# Shaping a nanobody against a bacterial HIT domain protein

The target was a bacterial protein containing a HIT (histidine triad) domain.

Target sequence: MPIDATLPYDDANIFARILRGEIPCTRVYEDDHALAFNDINPQAPHHVLVIPTGRYVSWDDFSANASDAEISGFVRAVGAVARAAGLVEPGYRLLANVGGDAHQEVPHLHVHIFGGRPLGPMLAR

Starting nanobody: QVQLQESGGGLVQPGGSLRLSCAASGSISSFLGVGWYRQPPGKQREWVATITSGGSTNYADSVKGRFAISRDNAKNTVYLQMNDLKPEDTAVYYCNAFSYSDDSWGQGTQVTVSS

In silico complex, binder last:
Amino acid sequence: MPIDATLPYDDANIFARILRGEIPCTRVYEDDHALAFNDINPQAPHHVLVIPTGRYVSWDDFSANASDAEISGFVRAVGAVARAAGLVEPGYRLLANVGGDAHQEVPHLHVHIFGGRPLGPMLAR
Amino acid sequence: QVQLQESGGGLVQPGGSLRLSCAASGSISSFLGVGWYRQPPGKQREWVATITSGGSTNYADSVKGRFAISRDNAKNTVYLQMNDLKPEDTAVYYCNAFSYSDDSWGQGTQVTVSS
């Protein structure tokens, strides 16, 4: 079910549980600003989720309310993950879903990195 | 909607063992994982253990080495083996099946550890 991305942050969401160590995941990058881990249901040969460590429901919440240091750290972490996966030369796709029309399912900002094959055109008709 | 039903609680002496079961009415393998939580008397619910669909496990520090979580996909059931029980383990124990967007809880089973 897509979420209402305008609601306050809910600490019970699955990504908050991952950050607290309650749910194990295959971690591929971690620093003070970001955690990256493999998606358990990958949609491409490389499918990594990158999340900020802060309590931000969506890209909208993050872009409006996060500090300059948090924003810079997160964006640099996304880039570092893609580079470490060897995706720069062949190319990759970044995607963040916001709210219902985009079918956001977890109320914690997450950026998808898809790669490892030709990904096709953006959005089906 | 998956319905979850816990069983196996009861009264046990310190040092004893119990095995809790969490049986699901639907496919538990469609969830990302199952966790056990507990609510001690007068306290907030706290995390105990998690097992993912891939079989990875993690435990709260207070139960490491004493509790073991496992799953049997054929029986659609998750177990919590509790050994070396202490009075501090007294609580209502809940199982929780989680996915990205869904979160199902059982009704709970009482565990009482007392002499």
């Amino acid at each position: 079910m897509p979420i209402d991305a305008t609601l306050p942050y809910d600490d019970a969401n699955i990504f908050a549980r991952i950050l607290r160590g309650e749910i194990p995941c295959t971690r591929v990058y971690e620093d003070d600003h970001a955690l990256a881990f493999n998606d358990i249901n990958p949609q491409a040969p490389h499918h990594v989720l990158v999340i900020p460590t802060g309590r931000y429901v969506s890209w909208d919440d993050f872009s409006a309310n996060a500090s300059d240091a948090e924003i810079s750290g997160f964006v640099r972490a996304v880039g570092a993950v893609a580079r470490a996966a060897g995706l720069v030369e062949p190319g990759y796709r970044l995607l963040a879903n916001v709210g219902g029309d985009a079918h956001q399912e977890v109320p914690h900002l997450h950026v998808h990195i898809f790669g490892g094959r030709p990904l096709g055109p953006m959005l089906a008709r | 909607q998956v319905q979850l039903q816990e069983s196996g609680g009861g009264l046990v002496q310190p040092g004893g063992s119990l095995r809790l079961s969490c049986a699901a009415s639907g496919s538990i393998s469609s969830f990302l994982g199952v966790g056990w939580y507990r609510q001690p008397p007068g306290k907030q619910r706290e995390w105990v253990a998690t097992i993912t669909s891939g079989g990875s496990t993690n435990y709260a520090d207070s139960v490491k080495g004493r509790f073991a979580i496992s799953r049997d996909n054929a029986k659609n059931t998750v177990y919590l083996q509790m050994n070396d029980l202490k009075p501090e383990d007294t609580a209502v124990y809940y199982c929780n099946a989680f996915s990205y967007s869904d979160d199902s809880w059982g009704q709970g089973t009482q565990v009482t550890v007392s002499s």

The site on the target combined helical residues I14, F15 and R17 with loops bearing G21 to P24, D39 to N41, E105 and V106. Both chains are numbered sequentially, without an antibody numbering scheme. Every structure and every outcome described here was computed rather than measured.

## The central contacts of the three CDRs

Step 1 introduced T50W+S53M+N96E into the starting design, and predicted binding was far weaker. In CDR2, T50 had hydrogen-bonded to the backbone of target E22 and rested against I23 and P24, while S53 grazed target I40. In CDR3, N96 had hydrogen-bonded to target R17. The variant could not be placed reliably, perhaps because tryptophan was too bulky for the threonine's space.

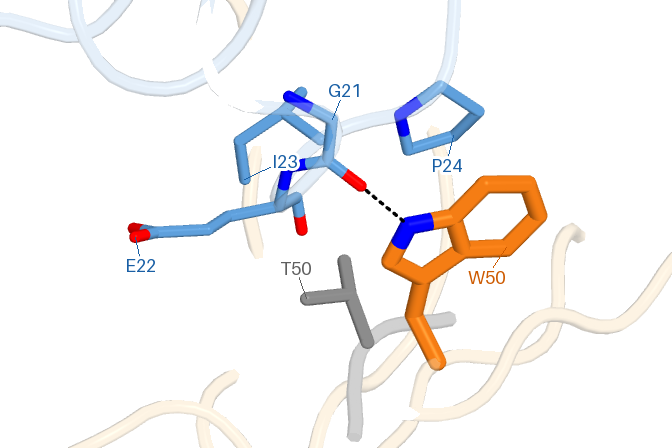
T50W is shown with the old side chain in gray, the new one in orange and target G21, E22, I23 and P24 in blue. These views use one predicted model apiece and draw its polar contacts as dashes; the text counts only contacts that most of the models share.

Step 2, also from the starting design, made L32Y+T57I+N96D+Y100D, and computed binding went up. In CDR1, L32 had reached only target I40, whereas Y32 also covered I14 and I23. D96 turned the hydrogen bond with target R17 into a salt bridge, and framework Y37 gained a hydrogen bond to the same arginine. Binder position 57 stayed peripheral. These gains may have outweighed a cost at D100, which made a backbone hydrogen bond with target I14 but gave up much of the tyrosine's packing and put negative charge near target E105. This variant became the current lead.

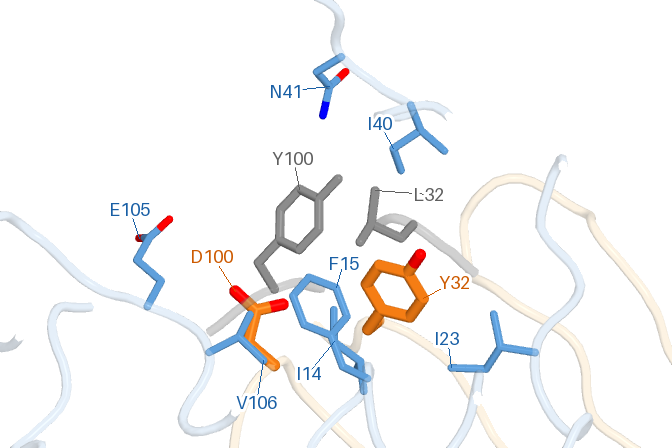
Y100D and L32Y appear among target residues including I14, I23, I40, E105 and V106.

Step 3, T50R+D102I+D103E, left the nanobody much less likely to bind, by the model. No dependable pose emerged. D102 had hardly met the target, so likelier causes were a long arginine replacing T50 beside target E22, or disturbance of the salt bridge from D103 to target R17.

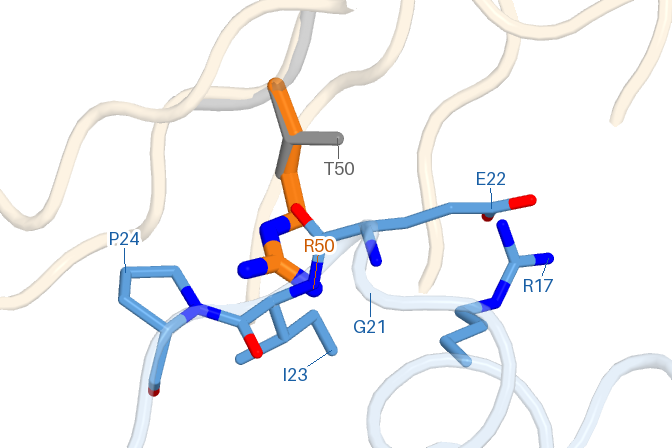
The T50R variant is laid onto the earlier pose beside target R17 and G21 to P24.

Step 4 brought in T52I+S53R+D100R, which was predicted to stabilize the complex. R100 removed the like-charge pairing with target E105, formed a salt bridge with D39 and lay against I14, E105 and V106. I52 gained packing with target P24, while R53 only skimmed target I40 and N41. A positive side chain plausibly suited this acidic patch, although its effect was not isolated. All three mutations were carried forward.

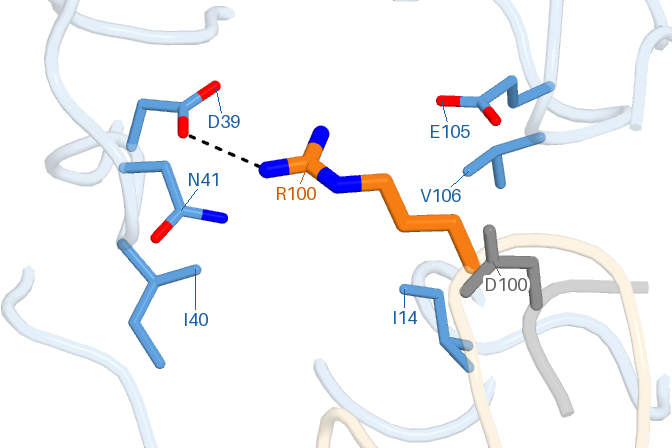
D100R is shown with target I14, D39, I40, N41, E105 and V106.

Step 5 made the single mutation S99T, and predicted binding was stronger. Both serine and threonine merely brushed target I14, so their direct contacts did not explain the gain. Elsewhere, I52 now reached target I40, possibly through a small shift in how the loops sat. T99 joined the current lead.

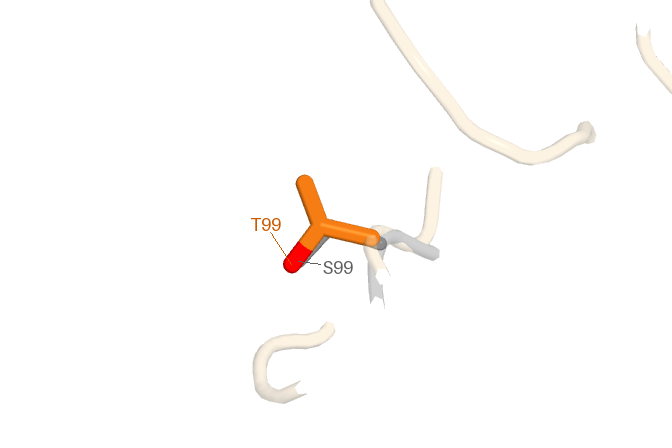
S99T is shown with no target residue near enough to be drawn.

## CDR3 charges and CDR2 packing

With D96E+T99Y+D102L+D103G in step 6, computed binding fell sharply. E96 kept a salt bridge to target R17, but G103 lost the one its aspartate had made. Y99 stayed marginal, and L102 had no lasting contact. Packing between I52 and target I40 also vanished, as did the hydrogen bond from S101 to the backbone of target M1. Poorer charge pairing and a more flexible CDR3 may both have contributed.

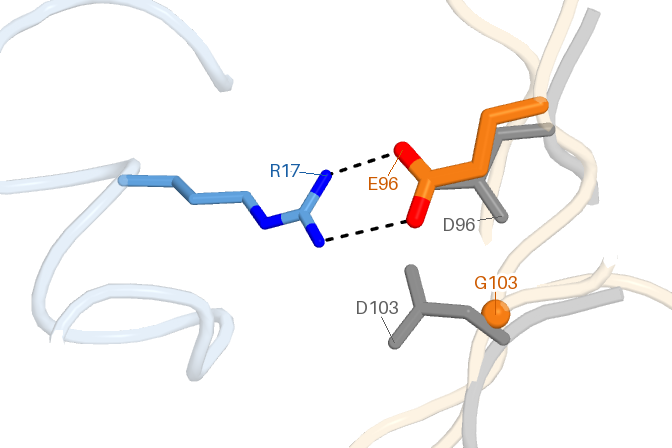
D96E and D103G are shown beside target R17.

Step 7 tested I52M alone, and predicted binding was much weaker. Isoleucine had spanned target P24 and I40, whereas methionine lay against I23 and P24. A new hydrogen bond from Y32 to target N41 did not compensate. The branched, less flexible isoleucine probably bridged the two target loops better, suggesting that hydrophobicity alone was insufficient.

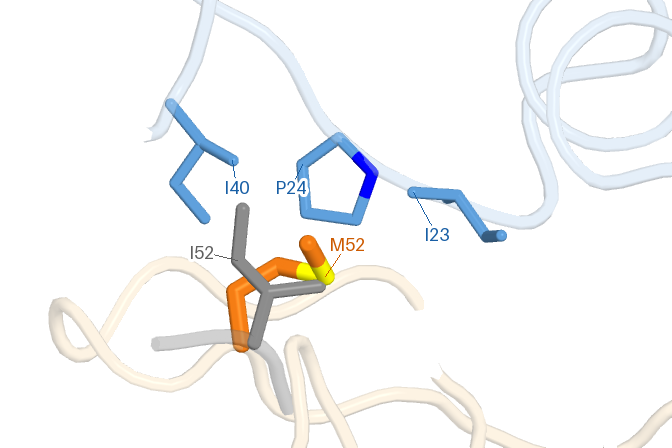
I52M appears next to target I23, P24 and I40.

Step 8 restored four starting residues through I52T+R53S+I57T+R100Y and was predicted to destabilize the complex greatly. T52 and S53 no longer packed against target I40, and T57 remained peripheral. Y100 gained target F15 but lost E105, and offered D39 a hydrogen bond in place of a salt bridge. The losses at I40 and the acidic patch were both plausible causes.

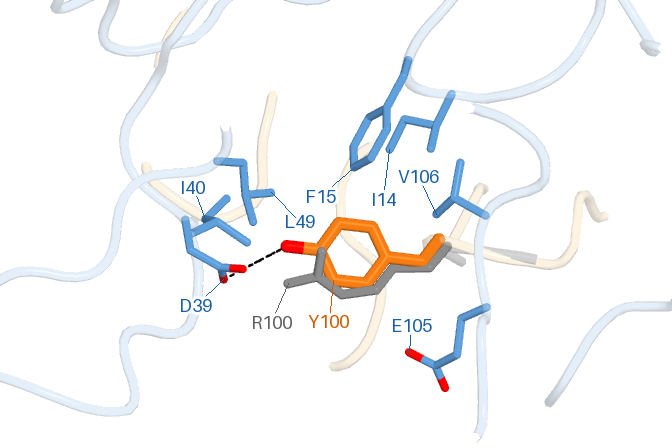
R100Y is shown among target residues including I14, F15, D39, E105 and V106.

## CDR1 and CDR2 along the target's G21 to P24 loop

Step 9, Y32H+T50H+S56I+N58E, made binding far less likely, by the model. In the current lead, T50 and N58 hydrogen-bonded to the backbone of target E22 and G21, respectively, and joined S56 around target P24. The variant adopted another pose, with H50 against target P45, E58 faintly touching target H46, and H32 and I56 disengaged. The replacements apparently could not reproduce that close fit.

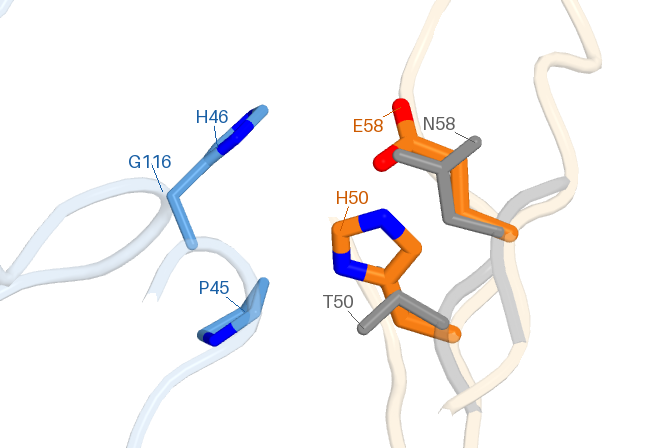
T50H and N58E are shown near target P45, H46 and G116, with the old binder laid onto the new pose.

Step 10 combined T50M+R53S+N58Y, and computed binding dropped steeply. The mutations replaced both side chains that bonded to the loop's backbone, along with the arginine resting on target I40. No reliable pose was found, so crowding by methionine and tyrosine remained an inference.

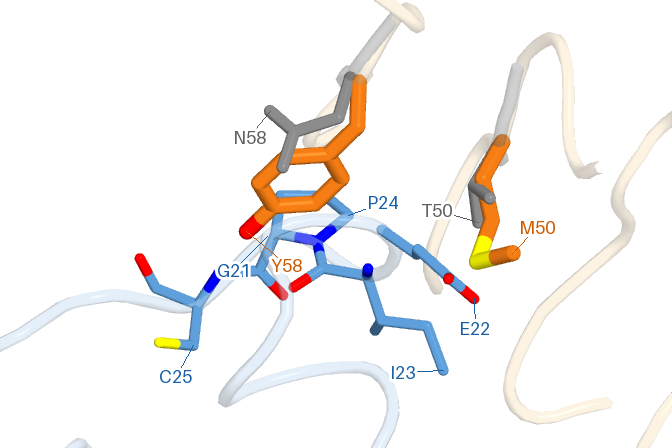
The variant carrying T50M and N58Y is laid onto the earlier pose beside target G21 to C25.

Y32V, the only mutation in step 11, weakened predicted binding. Tyrosine had covered target I14 and I40, but valine scarcely reached I40. Although R53 gained a hydrogen bond to target N41, the shorter side chain probably left the hydrophobic surface underfilled.

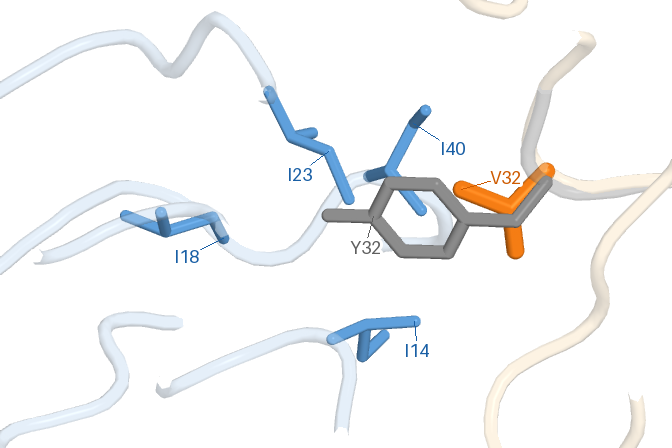
Y32V is shown with target I14, I18, I23 and I40.

Step 12 applied Y32W+T50M+R53H+D103R, which was predicted to destabilize the complex severely. The variant had no trustworthy pose. Two binder residues contacting target I40 had changed, T50 had lost its hydroxyl, and a positive charge had replaced an acidic partner of target R17. Any of these could have contributed.

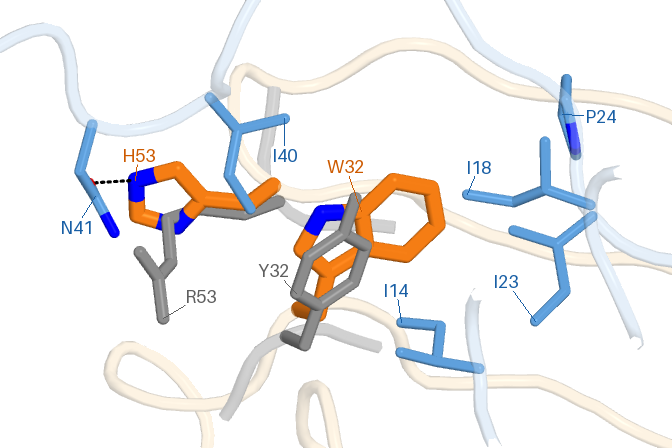
Y32W and R53H appear with target I14, I18, I23, P24, I40 and N41.

After T50H+I52L+S101I+D103R in step 13, predicted binding was again far weaker. S101 had contacted target M1 and E105, and I52 had spanned target P24 and I40, but their replacements could not be placed with confidence. As in step 12, bulk at binder position 50 and repulsion between R103 and target R17 were reasonable suspects.

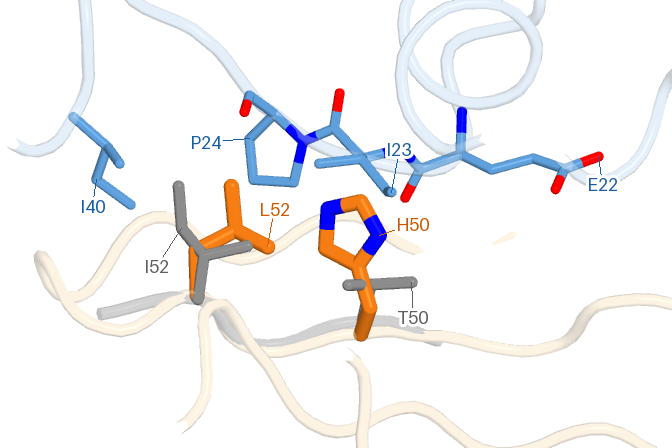
The variant carrying T50H and I52L is laid onto the earlier pose near target E22, I23, P24 and I40.

Step 14 made Y32F+T50Q+I57V+N58Q, and computed binding went down by a large margin. The nanobody relocated, putting F32 against target P118 and Q50 against target P45, with a hydrogen bond to the G116 backbone. V57 and Q58 made little or no contact. Glutamine kept positions 50 and 58 polar but was perhaps too long for the original backbone bonds.

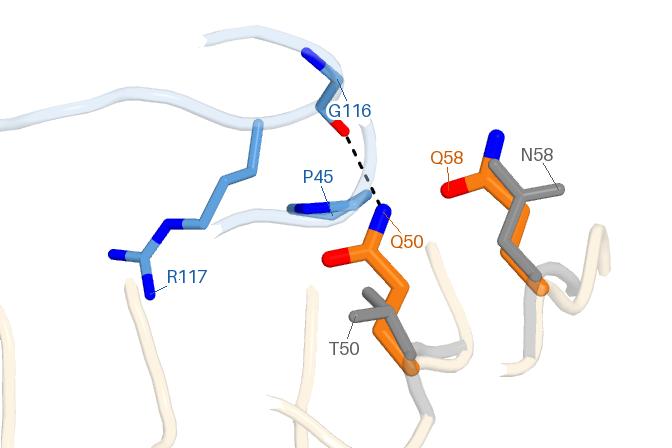
T50Q and N58Q are shown near target P45, G116 and R117, with the old binder laid onto the new pose.

In step 15, Y32R+T50Q+I52L left the nanobody much less likely to bind, by the model. The pose shifted, with Q50 again at target P45 and G116. R32 made only glancing contacts, and L52 held none. Every replacement of T50 had thus accompanied a lost or altered pose, though always alongside other mutations.

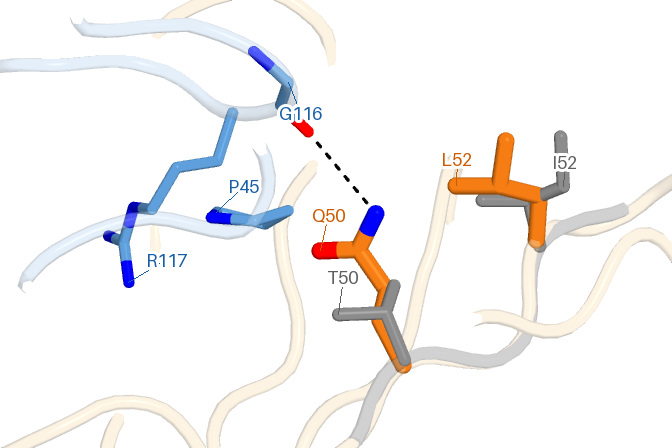
T50Q and I52L appear with target P45, G116 and R117, with the old binder superimposed on the new pose.

## The hydrophobic surface at target I14 and I40

Step 16 introduced Y32V+I52T+D102S+D103S, and predicted binding was weaker. V32 and T52 only grazed target I14 and I23, respectively, and S102 stayed marginal. S103 held target R17 by a hydrogen bond instead of a salt bridge, and R100 lost its bridge to target D39. Since Y32V alone had also lowered computed binding, the cost of the other mutations was unclear.

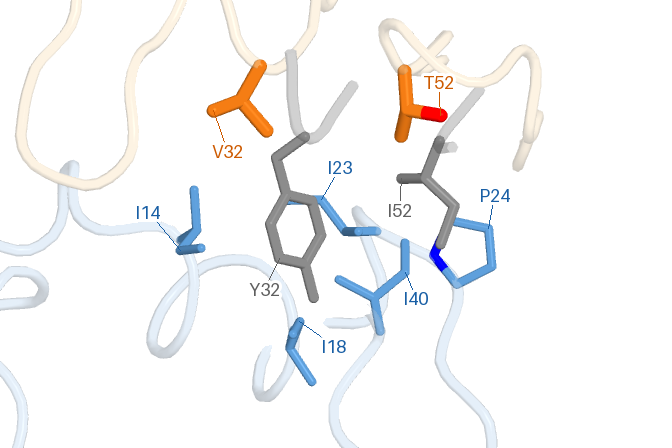
Y32V and I52T are shown with target I14, I18, I23, P24 and I40.

Step 17 tested Y32N, and computed binding fell greatly. Asparagine barely reached target I14 and I40, and a new hydrogen bond from R53 to target N41 again failed to compensate. The loss exceeded that with valine, suggesting that polarity on this nonpolar surface added to the cost of a smaller side chain.

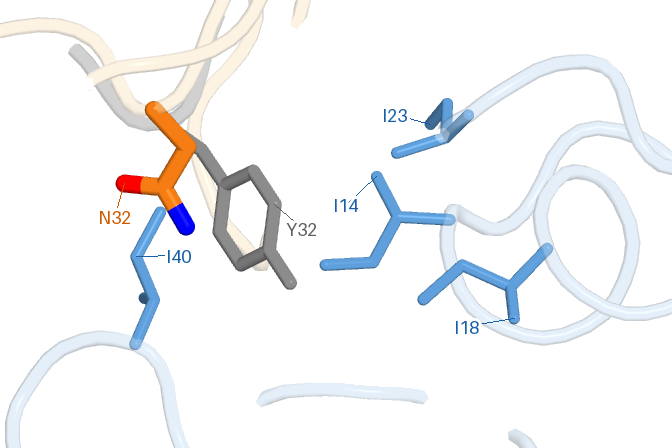
Y32N appears beside target I14, I18, I23 and I40.

## The whole interface

The best design was the lead from step 5, carrying L32Y+T52I+S53R+T57I+N96D+S99T+Y100R relative to the start. Its predicted binding was far stronger than the starting nanobody's, and its interface was modelled with confidence.

Final nanobody: QVQLQESGGGLVQPGGSLRLSCAASGSISSFYGVGWYRQPPGKQREWVATIIRGGSINYADSVKGRFAISRDNAKNTVYLQMNDLKPEDTAVYYCDAFTRSDDSWGQGTQVTVSS

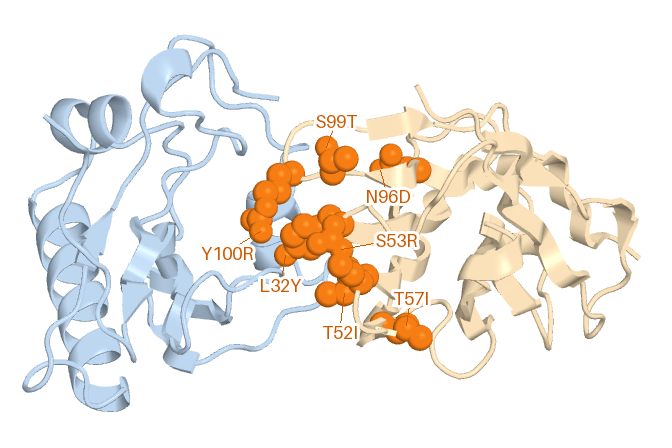
The final complex is shown with the target in pale blue, the binder in pale orange and the side chains that differ from the start as orange spheres.

The predictions favored compact polar side chains, T50 and N58, against the backbone of the target's G21 to P24 loop. Over the hydrophobic surface of target I14, I23, P24 and I40, they favored a binder with aromatic Y32 and branched I52, each supported by single mutations, alongside the unvaried F98. T99 was also preferred, despite little direct contact. The favored charges were complementary, with binder D96 and D103 facing target R17 and binder R100 near target D39 and E105, although this evidence came from combined mutations. The predictions argued against larger residues at binder positions 50 and 58, small residues at 32, methionine at 52, and removing or reversing the negative charge at 103.